A tryptophan on a β-strand, flanked by acidic residues and close to a hydrophobic patch, marks the site on this target, a STAS domain-containing protein from Propionibacteriales. The binder is a 120-residue nanobody, numbered sequentially rather than by an antibody scheme. All structures and outcomes here are computed predictions, and none is a laboratory measurement.

Target sequence: MSEQDRRLWHVTLTVAGDTVEPMLLRGALSRLREERPFIDTVEFTQNSAELQFWDEGAAMLDVASLALRLWSEHRESAGLPNWETVGLEVVEKSVRDTRGGVRSDQLTAPAPHPFHL

Starting nanobody: QVQLQESGGGLVQAGGSLRLSCAASGSIFGIYSMGWYRQAPGKEREQVAGINILGSTTYADSVKGRFTISRDNDTVYLQMNSLKPEDTAVYYCAAERKFFSRGYEEETYWGQGTQVTVSS

Computed backbone of the complex, before any changes:
């Protein structure tokens, strides 16, 4: 009765900093995902990482504020470097679903992707 | 809120097949992992099959090779072949997700269950 509709948000968080050996980084990012199973995907280069996950919240700002603390709160237990958050996207599911319904006929060559976890 | 409704249960002879369906209210595709669980009288509920948001599947050893979980948007299926009397149980559909904002507490939604009875 007192519960209202929950809003779901897709979060993309980008962190970056000094170069780290890719094998060590892969191991540390794998530990992060094991420790924090809400993280859905991780892509990385030797000096950056992009994390994607779903979260819930009443307002975008609340979701964004929490997401901006993810790296600083959880990187150390996984042995990850003290990188900075350099990008954030938070999009509500209803908007994201509408975007998924819009067709694009543009022909583009995909850029080379970074390592995928 | 996510509401789950199972269908497809019933009485079947050993060696037969059944297909269970689980319809979800609301769009859960790509967000929630889904699973089928079963509980026989006097036993603990156990997972028989799961499918995560990336489509990767898992199975209990007791059903591997006989049961197949699949997903079509917000509907999840369990194809059960070569059924045995030991498969007799109430089968439940579940949707599971951990959220960062909820302190990593797992949120689980359950269906009401559908009876599967396998006679010899």
């Amino acid at each position: 009765m007192s519960e209202q509709d929950r809003r779901l948000w897709h979060v993309t968080l980008t962190v970056a900093g000094d170069t780290v050996e890719p094998m060590l980084l892969r191991g540390a990012l794998s530990r992060l995902r094991e420790e924090r199973p809400f993280i859905d995907t991780v892509e990385f280069t030797q000096n950056s990482a992009e994390l994607q996950f779903w979260d819930e919240g009443a307002a975008m700002l609340d979701v964004a504020s929490l997401a901006l603390r993810l790296w600083s709160e959880h990187r150390e237990s996984a042995g990850l470097p003290n990188w900075e958050t350099v990008g954030l996207e938070v999009v509500e599911k209803s908007v994201r679903d509408t975007r998924g319904g819009v067709r694009s006929d543009q022909l583009t060559a995909p850029a080379p992707h970074p390592f995928h976890l | 809120q996510v509401q789950l409704q199972e269908s497809g249960g019933g009485l079947v002879q050993a060696g037969g097949s059944l297909r269970l369906s689980c319809a979800a209210s609301g769009s859960i595709f790509g967000i929630y992992s889904m699973g089928w669980y079963r509980q026989a009288p006097g036993k603990e509920r156990e997972q028989v099959a799961g499918i995560n948001i990336l489509g990767s599947t898992t199975y209990a050893d007791s059903v591997k090779g006989r049961f197949t979980i699949s997903r079509d948007n917000d509907t999840v299926y369990l194809q059960m072949n070569s059924l045995k009397p030991e498969d007799t149980a109430v089968y439940y559909c579940a949707a599971e997700r951990k959220f960062f904002s909820r302190g990593y507490e797992e949120e689980t939604y359950w269906g009401q269950g559908t009876q599967v009875t396998v006679s010899s």

Initially, binder I31 and F99 rest against that tryptophan, target W54, while binder R97 pairs with target D40. Binder F100 lies among target F38, F53, L66, L70 and H74. Each mutant is compared with the working design, the best so far.

Combining K98E and S101V in CDR3 is a large predicted loss for binding, and no reliable pose emerges. Binder K98 normally rests on target P37, and S101 hydrogen-bonds to target D55 and E56. Valine lacks the hydroxyl and glutamate adds negative charge to an acidic neighborhood, so either could be responsible.

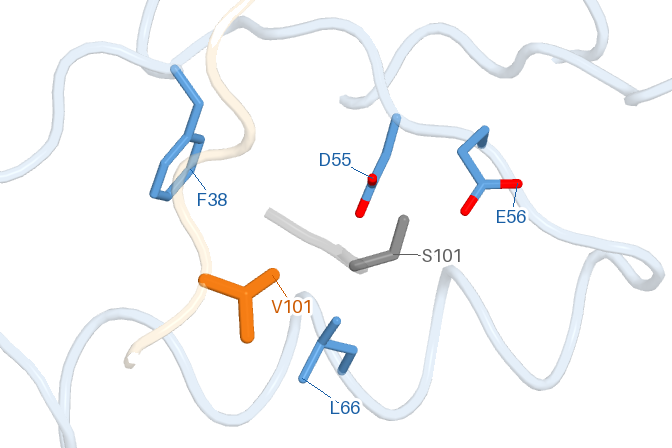
S101V near target D55 and E56, with the mutant overlaid on the earlier pose, the old side chain gray, the new one orange and target residues blue. The close-ups each come from a single predicted structure, whose polar contacts are dashed; only those that persist from model to model count as bonds in the text.

With R97H and F100L in CDR3, affinity will probably fall sharply. The mutant cannot be placed with confidence. Histidine is likely too short and too weakly charged to replace the salt bridge to target D40, and leucine offers the hydrophobic patch less surface than phenylalanine.

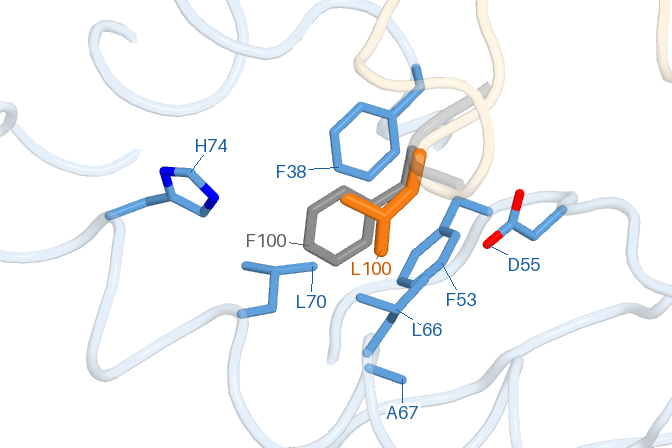
F100L among target F38, F53, L66, L70 and H74.

Provided F100Y and Y109F are present in CDR3, the binder's hold is expected to tighten. Y100 keeps the ring's packing and gains hydrogen bonds to target E73 and H74, though the backbone bond to target D55 disappears. Binder position 109 only grazes the target before and after, which suggests, without isolating it, that the new hydroxyl matters more. Both replacements enter the working design.

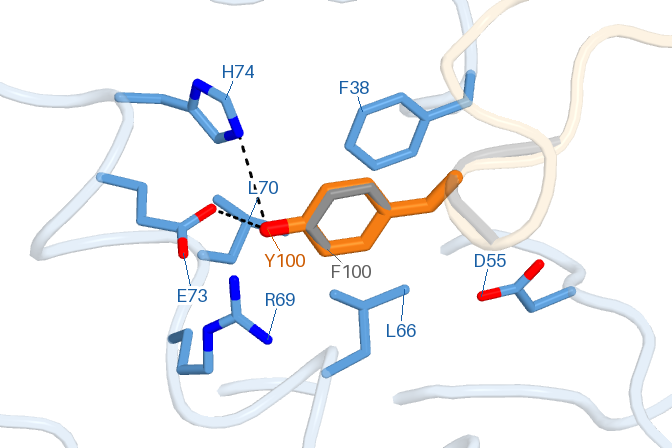
F100Y beside target L70, E73 and H74.

The complex bearing R97Y and Y100L is likely much looser than that of the working design. No dependable pose remains. The mutant gives up both the charge facing target D40 and the ring that reaches target H74.

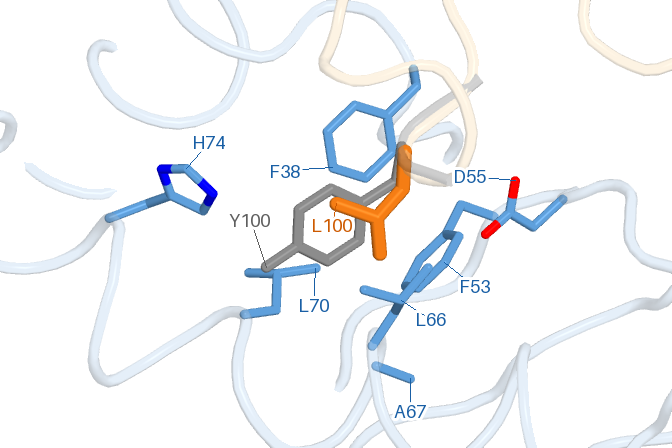
Y100L with target F38, F53, L66 and H74.

S27Y in CDR1 with F99L in CDR3 is a major computed loss, again without a settled pose. Binder S27 only brushes target K93, whereas F99 lies against target L8, W54, D55 and E56. Leucine may cover that surface poorly, although the bulk added at 27 could also interfere.

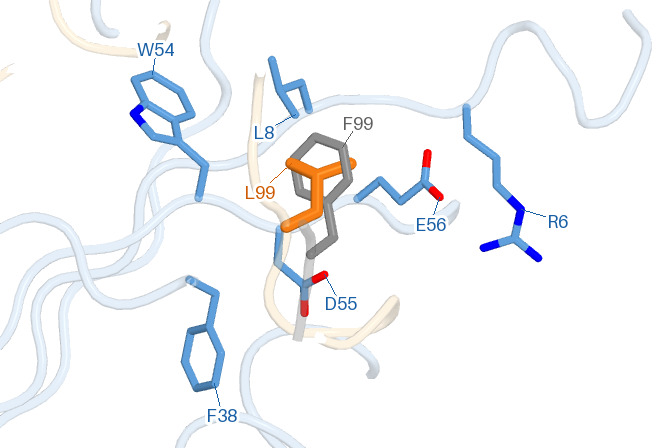
F99L next to target L8, W54, D55 and E56.

Given R97K and F109I in CDR3, affinity will probably decrease. Lysine keeps the salt bridge to target D40 but loses arginine's hydrogen bonds to the backbone of target F38 and W54. Binder I109 makes no lasting contact, and binder Y104 leaves target R36. Charge alone seems an incomplete substitute for arginine's branched hydrogen-bond donor.

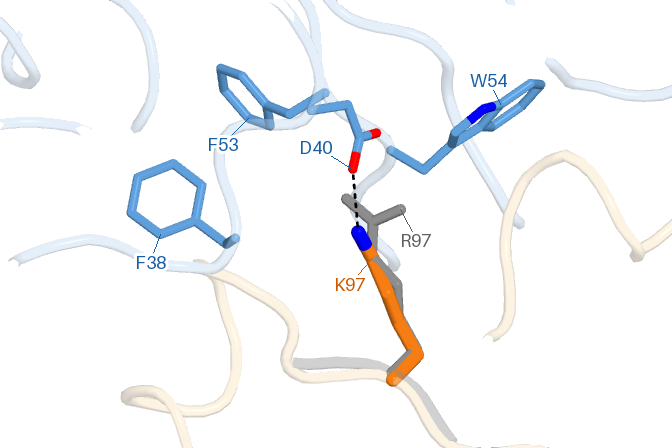
R97K near target F38, D40 and W54.

When R97K accompanies Y100L, the modelled hold loosens. K97 retains target D40 and the backbone bond to target F38, but not that to W54. L100 contacts target F38, F53 and L66 and regains the backbone bond to D55, yet falls short of L70, E73 and H74. This mutant differs from the R97Y and Y100L pair only at 97, so lysine is evidently tolerated better than tyrosine there.

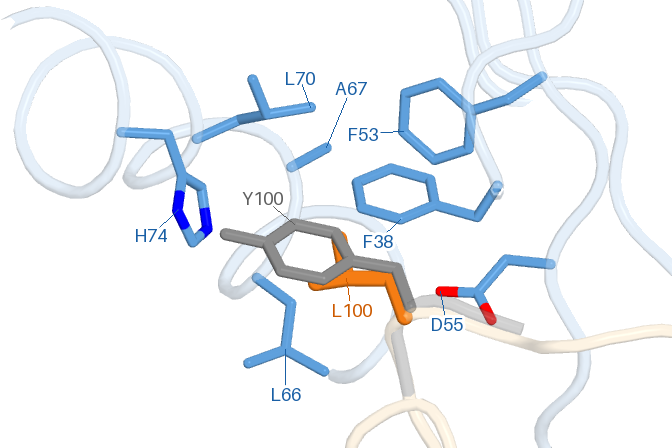
Y100L amid target F38, F53, L66, L70 and H74.

The complex carrying I31W in CDR1 and R97F in CDR3 is likely far looser, and its arrangement is unresolved. Phenylalanine can supply neither arginine's salt bridge nor its side-chain hydrogen bonds. Tryptophan may also crowd the space isoleucine occupies against target W54 and K93.

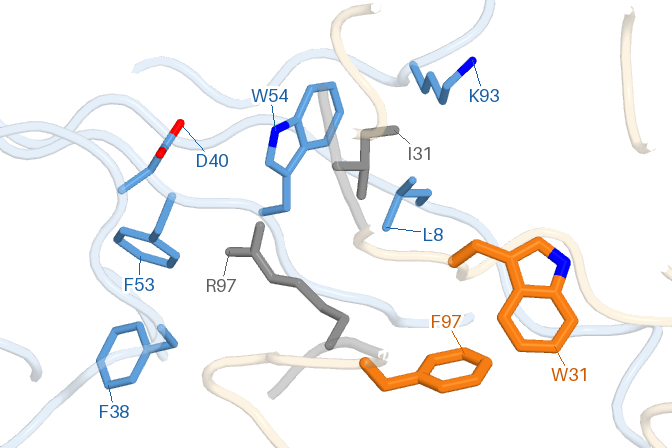
I31W and R97F around target D40, W54 and K93.

I31V in CDR1 with L54F in CDR2 is a predicted gain. Valine stays on target W54 and K93 and also meets L8, while binder G30 recovers a backbone hydrogen bond to W54 seen in the starting design. Binder L54 has no stable partner, but phenylalanine reaches target D40, T41 and D105. Closer seating of CDR1 and the added surface may both help, and both replacements are carried forward.

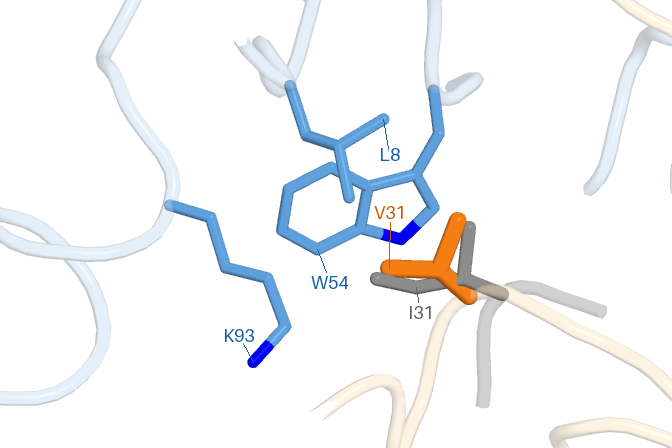
I31V against target L8, W54 and K93.

In the event of Y100W and S101D in CDR3, affinity will probably drop steeply. No credible pose is found. Tryptophan may be too large for the pocket tyrosine fills, and aspartate puts a negative charge where serine bonds to the acidic target D55 and E56.

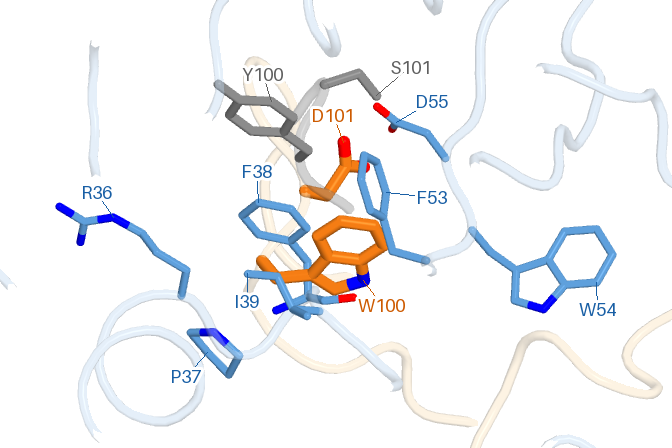
Y100W and S101D near target F38, F53 and D55, with the mutant overlaid on the earlier pose.

With I53V and F54Y in CDR2, the hold is expected to weaken. The shorter valine loses target D40, and tyrosine only skims target D40 and T41, no longer reaching D105. Binder G30 also loses its bond to target W54, suggesting that the fit of CDR2 influences CDR1.

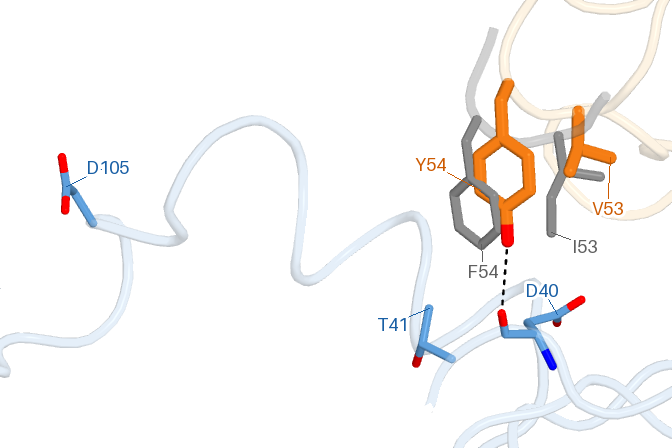
I53V and F54Y near target D40, T41 and D105.

The complex with I53L in CDR2 and R97Y in CDR3 is likely much looser than with the working design, and no pose is trustworthy. Both original side chains contact target D40. The result matches the other mutants with a ring at 97, though the reshaped side chain at 53 may contribute.

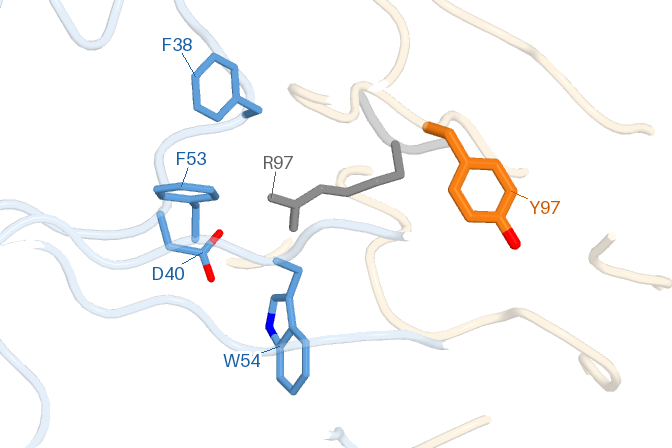
R97Y beside target F38, D40 and W54.

Y32Q in CDR1 with F54R in CDR2 is a large predicted loss. The binder shifts, and position 32 trades a hydrogen bond to target R6 for packing on target P37 and F38. Binder R54 ends up beside target R33, and binder R97 near target R6, both probably repulsive pairings. Binder G30 and V31 leave target W54, and new packing by binder F29 apparently does not compensate.

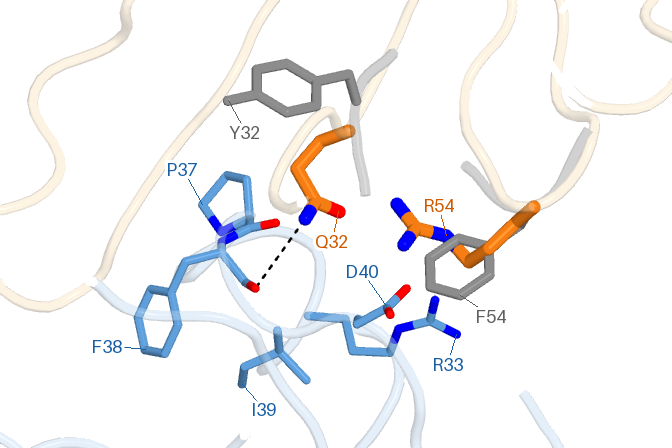
Y32Q and F54R near target R33, P37 and F38, with the previous binder overlaid on the new pose.

With F99Y and Y100F in CDR3, affinity will probably decline markedly. Both rings keep their packing, and Y99 adds a hydrogen bond to target R6. F100 exchanges the bond to target H74 for a backbone bond to D55, while binder V31 loses target L8 and binder S101 loses a bond to E56. These modest changes do not fully explain so large an effect.

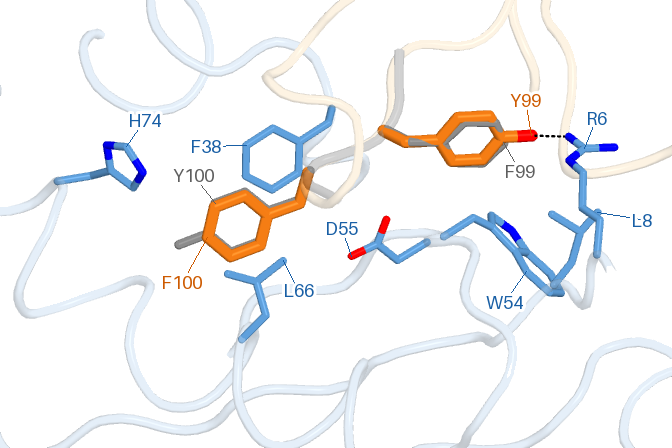
F99Y and Y100F with target R6, W54, D55 and H74.

Provided I53F in CDR2 and Y104L in CDR3 are present, the modelled hold loosens greatly. The new phenylalanine fails to keep isoleucine's contact with target D40. Binder Y104 packs against target R36 and F38 and hydrogen-bonds to H74, whereas leucine merely grazes target E35 and R36. Either loss could matter.

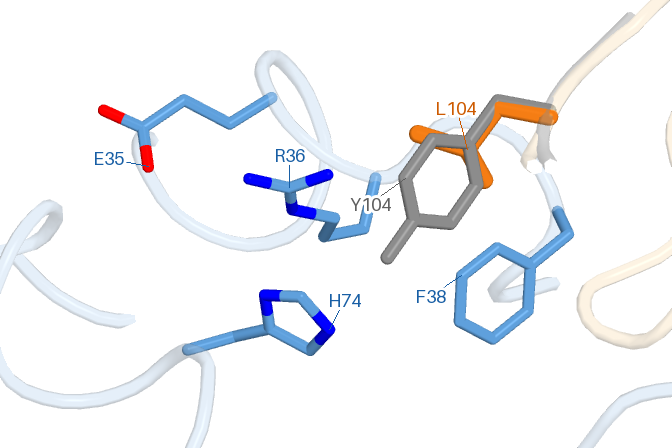
Y104L near target E35, R36, F38 and H74.

The complex bearing S27P in CDR1 and R102Y in CDR3 is likely far looser. Proline, which has no amide hydrogen and restricts the backbone, loses the main-chain bond that S27 now makes to target K93. Tyrosine gives up the salt bridge to target E56 and scarcely meets target L66, and binder S101 loses a bond to E56. Removing arginine's like-charge approach to target R6 appears not to offset these losses.

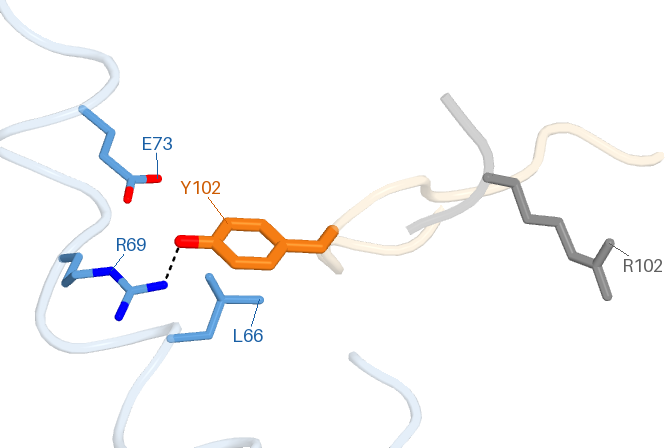
R102Y near target L66, R69 and E73, with the previous binder overlaid on the new pose.

The best design overall carries I31V, L54F, F100Y and Y109F. It is predicted to bind far better than the starting nanobody, with moderate confidence in the interface.

Final nanobody: QVQLQESGGGLVQAGGSLRLSCAASGSIFGVYSMGWYRQAPGKEREQVAGINIFGSTTYADSVKGRFTISRDNDTVYLQMNSLKPEDTAVYYCAAERKFYSRGYEEETFWGQGTQVTVSS

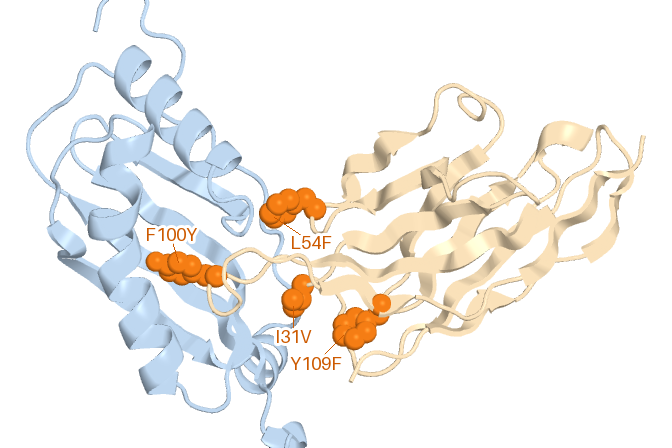
The final complex, with the target pale blue, the binder pale orange and side chains that differ from the start as orange spheres.

The predictions favor an interface centered on CDR3, although the paired replacements make most single-position preferences inferences. Binder position 97 suits arginine, which pairs with target D40 and also bonds to the target backbone. Position 100 suits tyrosine, whose ring fills the hydrophobic pocket and whose hydroxyl can reach target H74. Around them, the favored residues are F99 over target W54, S101 and R102 facing target D55 and E56, and Y104 against target F38 and H74. In the other loops, the predictions favor a compact V31 beside target W54, Y32 bonded to target R6, and I53 and F54 against target D40. They disfavor rings at 97, leucine in place of the CDR3 aromatics, acidic residues near target D55 and E56, and arginine at 54.